An antibody Fv against the molybdopterin synthase sulfur carrier subunit

The starting design is an antibody Fv that rests both its variable domains against a bacterial protein, the molybdopterin synthase sulfur carrier subunit. All structures and binding outcomes here are computed predictions, and none should be taken as a laboratory measurement.

Target sequence: MNINVLYFASLADEANCQQEQVTLAPDTSLAQLYEQLRDKHHFSRPQADLRVAVNDYFAKWDDPINDGDSVVFITPVAGG

Starting design: VH: QVQLQQSDAELVKPGASVKISCKASGYEETGHRMHWAKQKPEQGLEWIGYIDTNNGYTKYNEKFKGKATLTADKSSSTAYMQLNSLTSEDSAVYFCKRGMWSHWGQGTTLTVSS VL: DIQMTQSPASLSVSVGETVTITCRASENNGYAIAWYQQKQGKSPQLLVYAGDFKADGVPSRFSGSGSGTQYSLKINSLQSEDFGSYYCQHLTPHGSTFGGGTRLEIK

The two are predicted to dock like this:
């Protein structure tokens, strides 16, 4: 399946892009997706520091991913 | 950043229908669902439903089925809410809201008066 | 649909006090909540999303916490601009419910 991943803040800096198309094996979880991308881009943040959104809602890490989904990994904003 | 501009306040008679618009401008990375909410004077917010502006799929709060109809025009980036068979109970401020960052329109005041 | 019970309905406090507002969901479906501030005559503004992440530009005196069915918004060292109404919202792929609201008034 093919999805679009969006990056913000330090993740965008570490990935050196704001978005990328990703091809996934069937039944790949959001948690597995993040670990793949963390290994690829050497992201410093563990999954526990993040929230994930799929399309326009904040998802659970075990929610399904579908072909054509937009996935956003969100880091906390450091004190205002 | 997305901005939502709602249509002007409406004064209408009981039994009429009204169509409130919500026009989106600016960039939105993830949001395709336009949500609508109702707020009567000095009362809380009620969720009405949403429309997926890409494919027209709608989901309604059961309380508002038959009262509200949500539509969208993708070419003008505008969502609409039609309210039918108006009564004084429909007098409220109506908000549109979009995206996971919760961008809200300014509100449209509806007054139903005989 | 999930019901959201928000408390207190109103609260009279002085500048500098610490306030806690709570929301209880009727069931745990694993989705978190958001918190909004609404000034009289204005649109709601996002304070906290995904349970405990602060929205951009929100002062550090605001914090969200909780999980499952119990969530809280805490305001430390309350400022004069913090008076107004506060709402929680449960948002899922399948629908949404607002809490009943909390009116925060100056004592």
């Amino acid at each position: 399946m093919n999805i679009n991943v969006l990056y913000f803040a330090s993740l965008a800096d570490e990935a050196n892009c704001q978005q990328e198309q990703v091809t996934l094996a069937p039944d790949t979880s959001l948690a597995q997706l993040y670990e793949q991308l963390r290994d690829k881009h050497h992201f410093s943040r563990p999954q526990a520091d993040l929230r994930v959104a799929v399309n326009d809602y904040f998802a659970k890490w075990d929610d399904p991913i579908n072909d054509g989904d937009s996935v956003v990994f969100i880091t906390p904003v450091a004190g205002g | 950043q997305v901005q939502l501009q709602q249509s002007d306040a409406e004064l209408v008679k009981p039994g009429a229908s009204v169509k409130i618009s919500c026009k989106a401008s600016g960039y939105e990375e993830t949001g395709h669902r336009m949500h609508w909410a109702k707020q009567k004077p000095e009362q809380g917010l009620e969720w009405i439903g949403y429309i997926d502006t890409n494919n027209g799929y709608t989901k309604y709060n059961e309380k508002f089925k038959g009262k509200a109809t949500l539509t969208a025009d993708k070419s003008s980036s505008t969502a609409y809410m039609q309210l039918n068979s108006l009564t004084s109970e429909d007098s409220a401020v109506y908000f549109c809201k979009r995206g996971m960052w919760s961008h809200w329109g300014q509100g449209t005041t509806l007054t139903v008066s005989s | 649909d999930i019901q959201m019970t928000q408390s207190p309905a109103s609260l009279s406090v002085s500048v500098g006090e610490t306030v806690t507002i709570t929301c209880r969901a009727s069931e745990n479906n694993g989705y978190a909540i958001a918190w909004y501030q609404q000034k009289q005559g204005k649109s709601p503004q996002l304070l906290v999303y995904a349970g405990d992440f602060k929205a951009d530009g929100v002062p550090s005196r605001f914090s969200g916490s909780g999980s499952g069915t119990q969530y809280s918004l805490k305001i430390n060292s309350l400022q004069s601009e913090d008076f107004g109404s506060y709402y929680c919202q449960h948002l899922t792929p399948h629908g949404s419910t607002f809490g009943g609201g909390t009116r925060l008034e100056i004592k």

Heavy and light chain residues carry the prefixes H: and L:, while target residues have none. Numbering runs sequentially along each chain and follows no antibody scheme.

The Fv straddles the target loop from D56 to K60. H:R33 forms a salt bridge and a backbone hydrogen bond with D56. In CDR-H3, H:M100 lies against D56, F58, V72 and I74, and H:W101 also meets I74. L:Y31 covers Y57, A59 and K60 and hydrogen-bonds to D63, while the framework residue L:Y49 touches F58 and I74. In CDR-L2, L:D52 pairs with R51, and L:F53 spreads over L50, R51, I74, T75 and P76. This is the first working design, and each candidate is compared with the working design of the moment.

1. Q: What happens with Y to N at position L:31 and D to T at position L:52? A: The calculation strongly disfavors the pair. It gives no reliable placement, so only the old contacts can guide us. Asparagine lacks the ring that covers Y57, A59 and K60, and neutral threonine cannot form a salt bridge with R51. Either loss could matter.

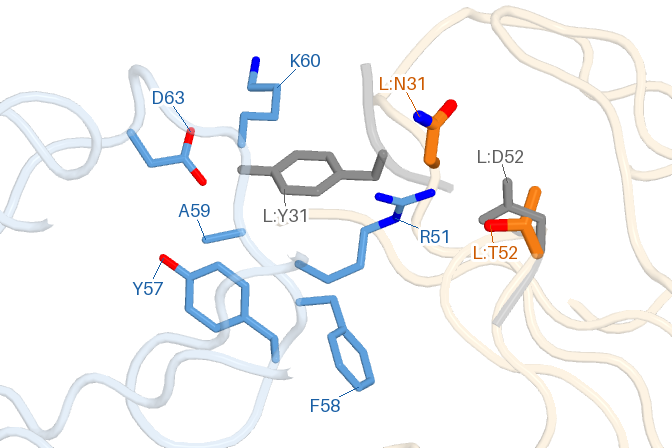
Y to N at L:31 and D to T at L:52 are overlaid on the earlier pose near R51, Y57, K60 and D63, with old side chains gray, new ones orange and target residues blue. Only one of the repeated predictions is pictured each time, with dashes for its possible hydrogen bonds; the text counts only contacts that most of the models share.

2. Q: How does the Fv fare with R to H at position H:33, M to D at position H:100 and G to Y at position L:30? A: This candidate is disfavored. H:H33 trades the D56 salt bridge for contact with Y57, neither H:D100 nor L:Y30 holds a steady contact, and the pose moves. Aspartate is a likely culprit, since it brings a negative charge to a greasy patch beside the acidic D56.

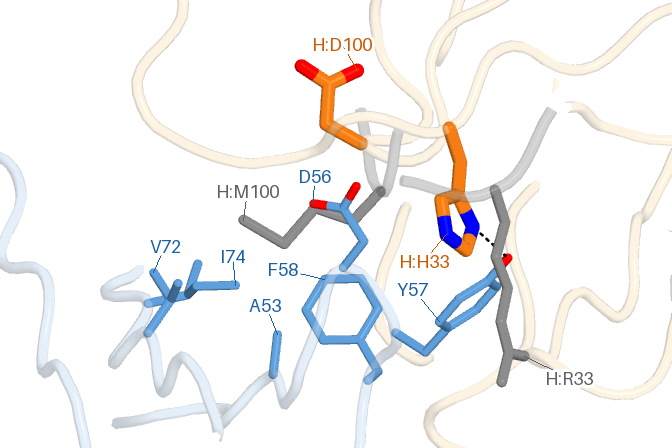
M to D at H:100 and R to H at H:33 are shown with D56, Y57, F58 and I74.

3. Q: What about R to G at position H:33, F to M at position L:53 and P to T at position L:93? A: The calculation disfavors them and leaves the pose uncertain. Glycine has no side chain to offer D56, methionine replaces a flat ring with a flexible chain, and CDR-L3 gives up the proline that leans on Y57. Their effects cannot be separated.

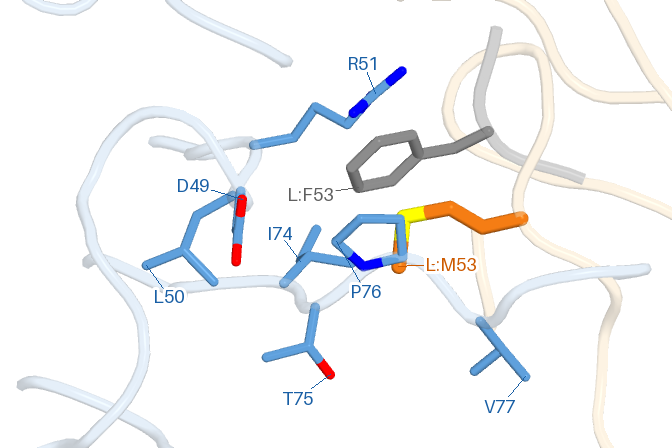
F to M at L:53 is shown with L50, R51, I74, T75 and P76.

4. Q: What follows from Y to L at position L:49, F to Q at position L:53 and K to M at position L:54? A: The set is disfavored. L:L49 keeps F58 but loses I74, and L:Q53 retains only I74 from the broad phenylalanine footprint. Position L:54 just grazes V77 either way. CDR-H1 also lets go of F8 and V72. Removing the rings probably leaves too little surface covered.

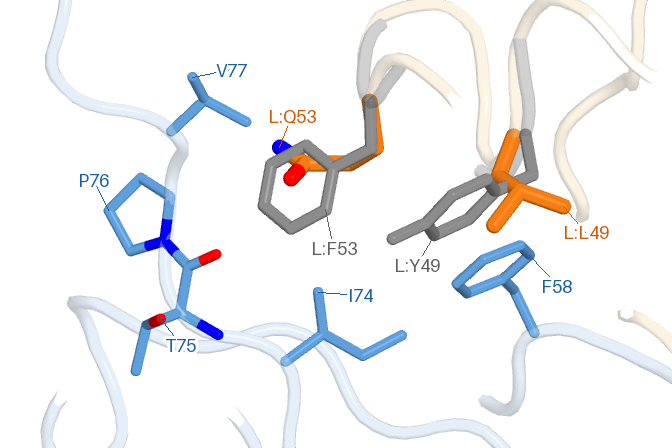
F to Q at L:53 and Y to L at L:49 appear near F58, I74 and P76, with the old binder overlaid on the new pose.

5. Q: Suppose we make G to A at position L:30, Y to P at position L:31 and F to Y at position L:53? A: The result is strongly disfavored, and no dependable pose emerges. Proline removes the ring over A59 and K60 and, with the neighboring glycine gone, may distort CDR-L1. The added hydroxyl at L:53 cannot be judged separately.

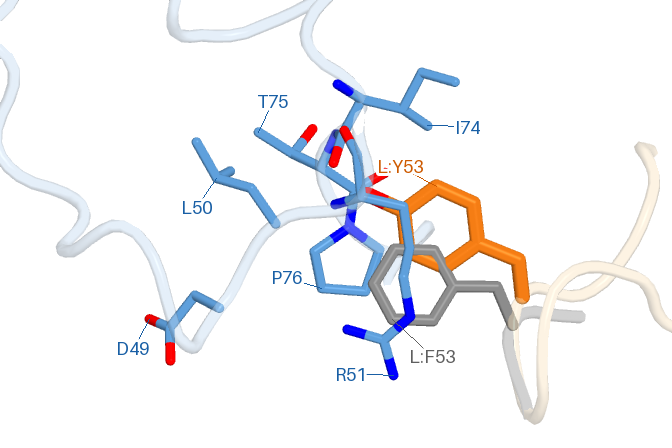
F to Y at L:53 is overlaid on the earlier pose beside L50, R51, T75 and P76.

6. Q: What comes of Y to E at position H:50 and M to L at position H:100? A: The calculation favors this pair, which is carried into the working design. In CDR-H2, glutamate hydrogen-bonds to Y57, where tyrosine had no steady contact. H:L100 leaves V72 and I74, keeps D56 and F58, and adds A53 and Y57. H:H32 and H:R33 gain hydrogen bonds along N55 to Y57, although CDR-L1 loosens at K60. A compact hydrophobe and a new hydrogen-bond acceptor plausibly seat the heavy chain better, but neither is tested alone.

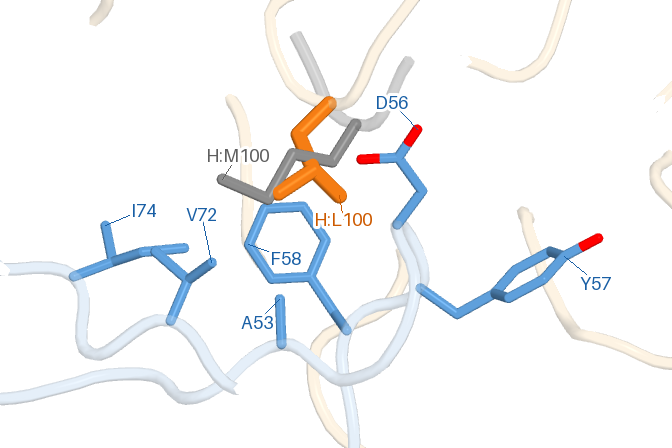
M to L at H:100 is shown among A53, D56, Y57, F58, V72 and I74.

7. Q: Where do G to S at position H:31, L to Y at position H:100 and F to S at position L:53 lead? A: They are strongly disfavored, with no trustworthy placement. Tyrosine may be too bulky for the leucine site by A53 and F58, while serine at L:53 is too small to span L50 to P76. The replaced glycine only brushes D56.

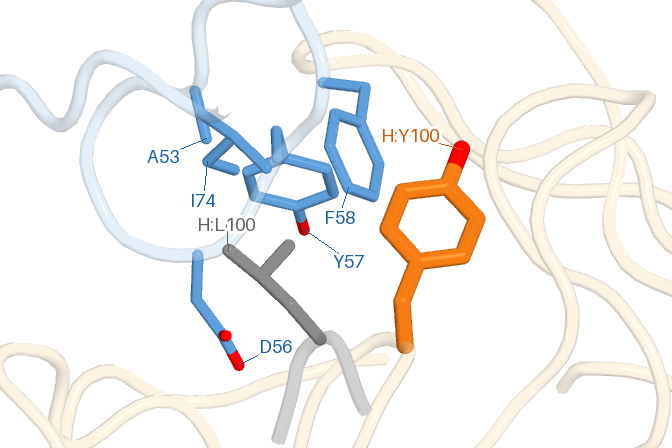
L to Y at H:100 is shown with A53, D56, Y57 and F58.

8. Q: How do L to N at position H:100 and Y to R at position L:49 compare with the working design? A: The calculation strongly disfavors them and cannot settle on a pose. Both original residues touch F58. Asparagine is close to leucine in size but polar, and arginine is charged, so F58 probably loses suitable nonpolar company from both chains.

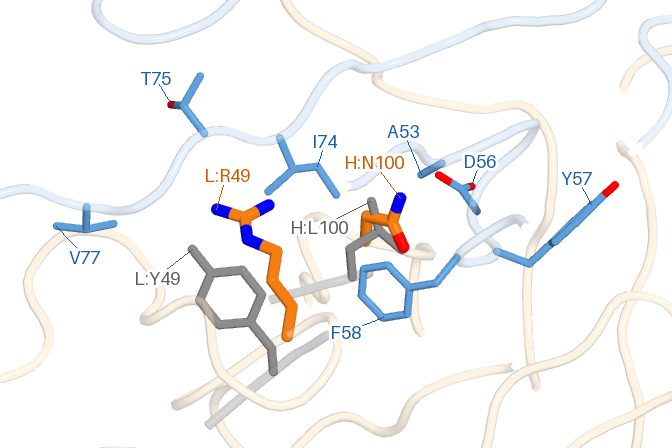
L to N at H:100 and Y to R at L:49 are shown around D56, F58 and I74.

9. Q: What is the effect of H to S at position H:32 and G to Y at position L:30? A: This candidate is favored and becomes the working design. H:S32 keeps the backbone hydrogen bond to D56, and L:Y30 skims R51 where glycine skimmed K60. The gains lie elsewhere: H:K59 hydrogen-bonds to Y57, and L:N29 and L:Y31 settle against K60. The benefit may therefore be indirect. L:Y30 also appears in candidate 2, so it evidently guarantees nothing.

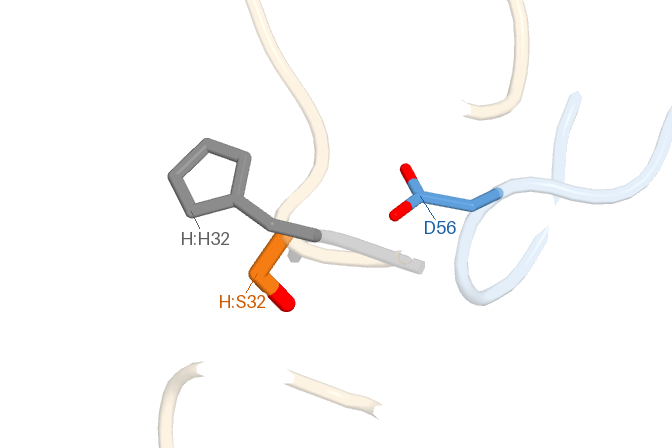
H to S at H:32 is shown beside D56.

10. Q: What do Y to I at position L:49 and T to L at position L:92 do? A: They are strongly disfavored by the calculation. L:I49 still meets F58, and L:92 remains at the fringe of Y57. Yet the pose shifts, and although L:F53 gains I74, H:T30 loses F8, H:L100 loses A53 and L:N29 loses K60. Keeping a local contact apparently does not ensure that the whole Fv stays seated.

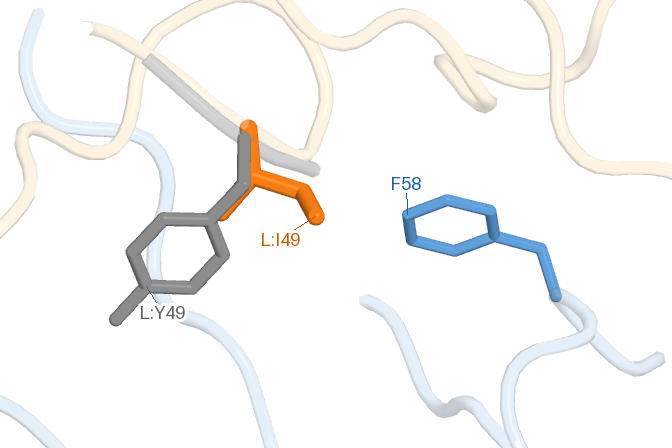
Y to I at L:49 appears beside F58, with the old binder overlaid on the new pose.

11. Q: And G to P at position H:31, together with N to I at position L:28? A: This pair is strongly disfavored, and its pose is unresolved. In the working design, H:G31 makes a backbone hydrogen bond to D56, whereas L:N28 hardly reaches K60. Proline has no amide hydrogen and restricts the backbone, which makes it the likelier cause.

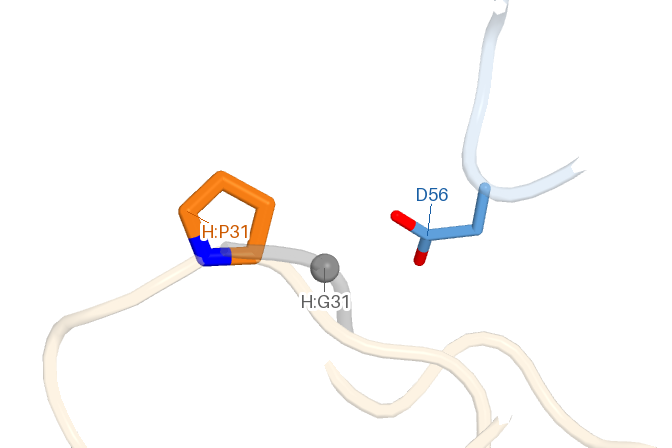
G to P at H:31 is overlaid on the earlier pose next to D56.

12. Q: What if we introduce L to H at position H:100 and Y to W at position L:49? A: The calculation strongly disfavors the combination. H:H100 keeps F58 and hydrogen-bonds to the D56 backbone but gives up A53, while L:W49 adds I74 to its F58 contact. These contacts do not explain so large a drop, though burying a polar ring or crowding F58 could contribute.

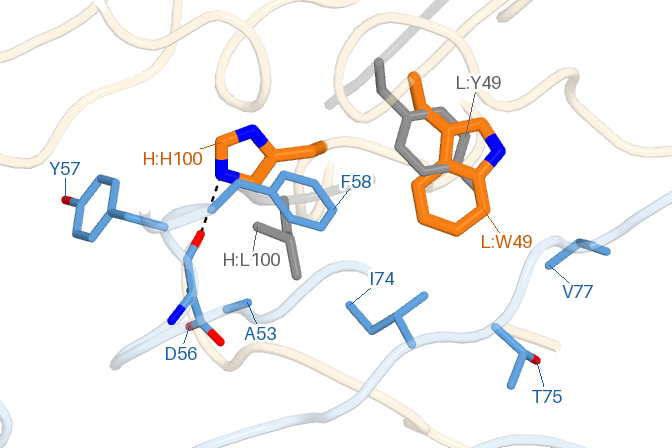
L to H at H:100 and Y to W at L:49 are shown with A53, D56, F58 and I74.

13. Q: How are R to N at position H:33 and Y to S at position L:31 received? A: They are strongly disfavored. H:N33 still touches D56 but loses Y57 and the hydrogen bonds to N55 and D56. Where tyrosine lay against R51, K60 and W61, L:S31 only grazes F58 to K60. The pose moves, and H:K59 releases Y57. Both replacements seem too short to do the same work.

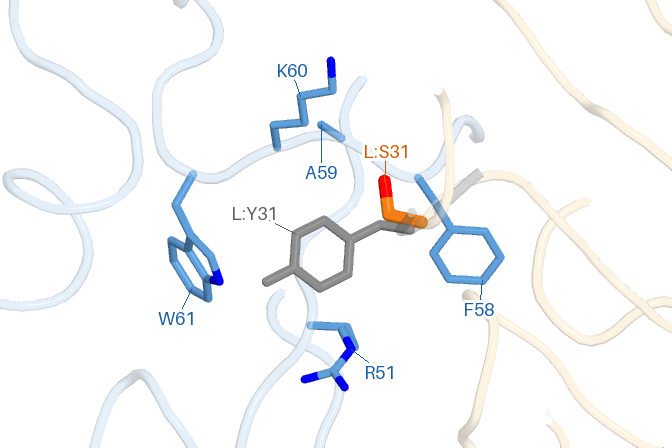
Y to S at L:31 is shown with R51, A59, K60 and W61.

14. Q: What happens when R to N at position H:33 comes with Y to D at position L:49? A: The calculation strongly disfavors this too, giving no credible pose. Asparagine may again fall short of Y57, and aspartate puts a charge where a ring met F58. With another mutation present each time, the cost of H:N33 itself stays unknown.

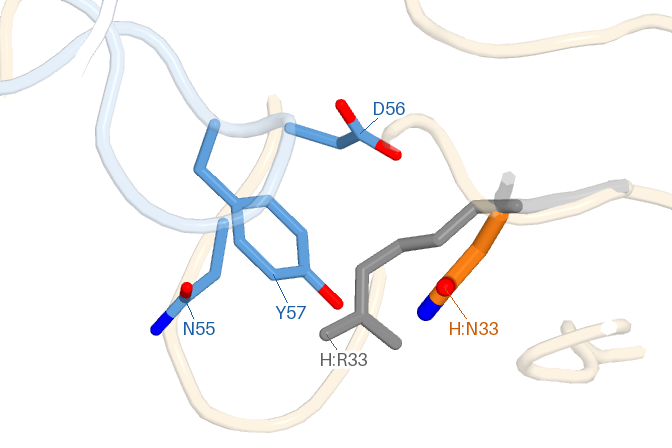
R to N at H:33 is overlaid on the earlier pose with N55, D56 and Y57.

15. Q: What results from S to T at position H:32, N to V at position L:29 and F to W at position L:53? A: The candidate is strongly disfavored. H:T32 keeps its backbone bond to D56, and L:W53 extends the old footprint to D49 and I74. However, L:V29 and L:Y31 lose K60, L:Y49 leaves F58, and L:A50 loses a backbone hydrogen bond to R51. Fresh contacts, including L:Y30 with K60 and L:A32 with F58, apparently fail to compensate. The larger ring may be displacing its neighbors.

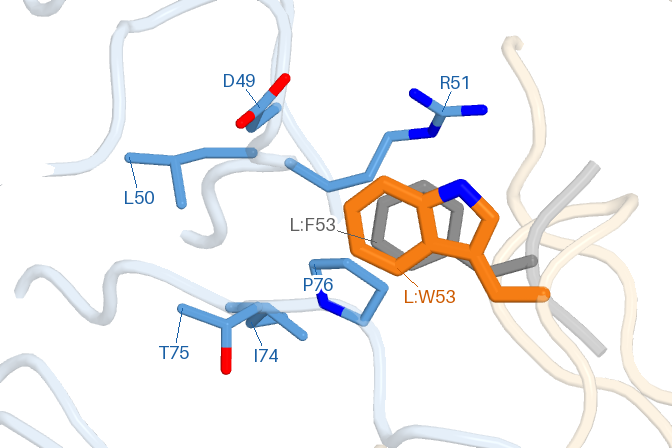
F to W at L:53 is shown with D49, L50, R51, I74, T75 and P76.

16. Q: How about R to H at position H:33, W to Y at position H:101 and A to S at position L:32? A: The calculation favors these mutations, and the working design adopts them all. H:H33 drops the hydrogen bond to N55 but keeps the backbone bond to D56 and rests against D56 and Y57. H:Y101 meets I74 as tryptophan did, and L:32 has no steady contact before or after. The contacts leave the gain unexplained. Still, histidine is tolerated here, which suggests that the trouble in candidate 2 came from its companions or setting.

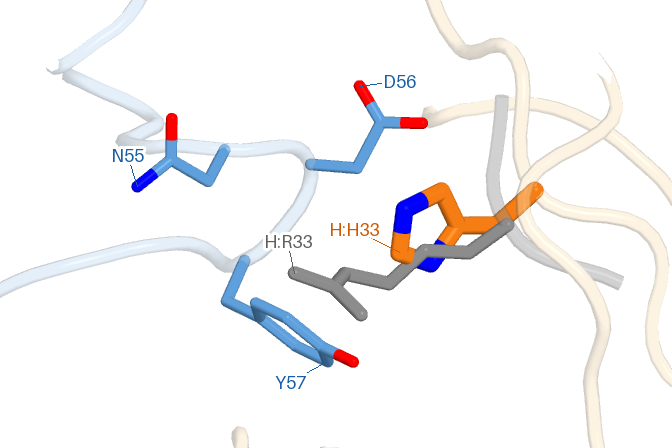
R to H at H:33 is shown with N55, D56 and Y57.

17. Q: What do we get from E to T at position H:28, I to L at position L:33 and P to K at position L:93? A: The calculation disfavors this set. Neither H:28 nor L:33 steadily engages the target, and L:K93 touches Y57 as proline did. H:G31 even gains a backbone bond to D56, and H:L100 gains Y57. The contacts offer no explanation, though losing proline might loosen CDR-L3.

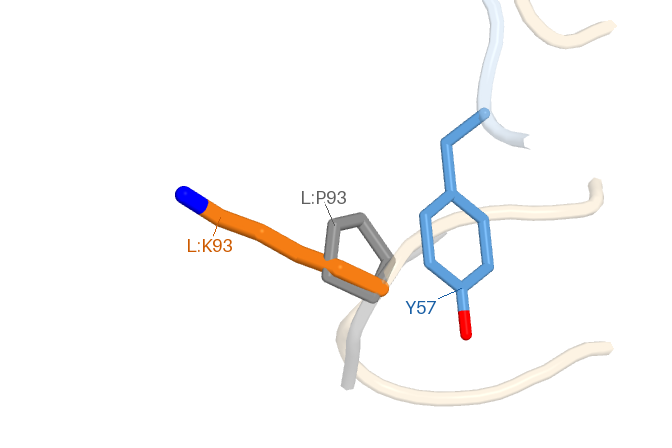
P to K at L:93 is shown beside Y57.

18. Q: What is the verdict on E to T at position H:28 and E to L at position H:29? A: The pair is disfavored. Neither position holds a steady contact before or after. Elsewhere, H:L100 gains a backbone bond to D56, but H:S32 loses its own, H:Y101 leaves I74 and L:Y31 leaves A59. Removing these charges may alter how CDR-H1 sits, with effects across the interface.

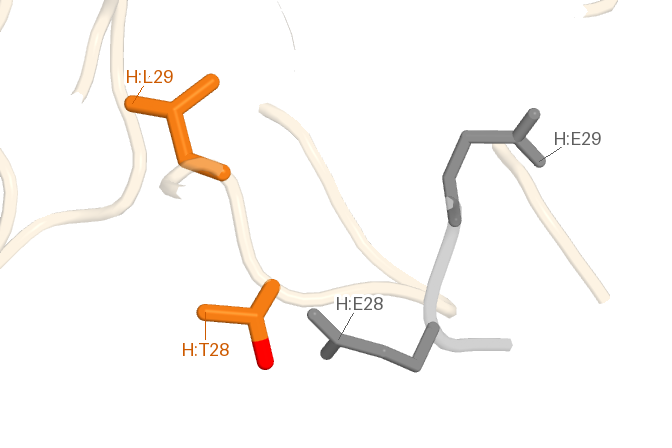
E to L at H:29 and E to T at H:28 appear with the old binder overlaid on the new pose and no target residue near enough to draw.

The best design overall is candidate 16. The calculation strongly favors it over the start and models its interface with confidence. It carries H:S32, H:H33, H:E50, H:L100, H:Y101, L:Y30 and L:S32, accumulated from candidates 6, 9 and 16.

Final design: VH: QVQLQQSDAELVKPGASVKISCKASGYEETGSHMHWAKQKPEQGLEWIGEIDTNNGYTKYNEKFKGKATLTADKSSSTAYMQLNSLTSEDSAVYFCKRGLYSHWGQGTTLTVSS VL: DIQMTQSPASLSVSVGETVTITCRASENNYYSIAWYQQKQGKSPQLLVYAGDFKADGVPSRFSGSGSGTQYSLKINSLQSEDFGSYYCQHLTPHGSTFGGGTRLEIK

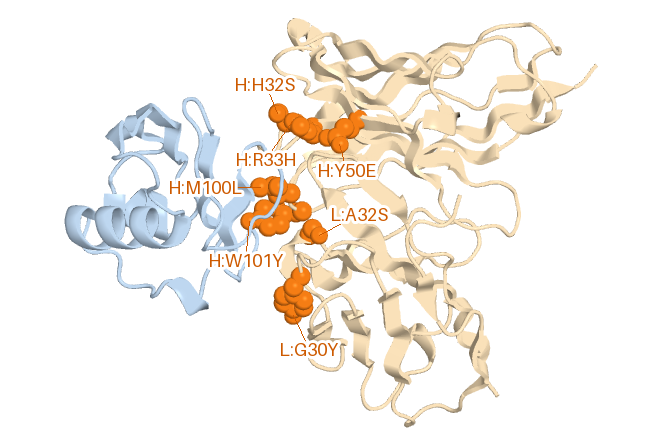
The whole final complex is shown with the target pale blue, the binder pale orange and the side chains that differ from the start as orange spheres.

What does this target want from a binder? The predictions favor polar partners for D56 and Y57 beside nonpolar cover for F58. D56 takes hydrogen bonds from H:S32 and the backbone at H:33, where histidine or arginine can also reach Y57. Y57 is further held by hydrogen bonds from H:E50 and H:K59 and by the ring of L:P93. At H:100, the preference is for a medium-sized aliphatic side chain, with leucine fitting against A53, D56 and F58. An aromatic residue at H:101 covers I74.

On the light chain, the predictions favor keeping L:Y31 against R51, A59 and K60, L:Y49 against F58, the small L:A50 and acidic L:D52 at R51, and L:F53 across L50, R51, T75 and P76. They argue against polar, charged or aromatic residues at H:100, very short side chains at H:33, proline at H:31, and replacing the light chain's contact rings, even with larger ones. Because every candidate combines mutations, these preferences are inferred from patterns and are not isolated effects.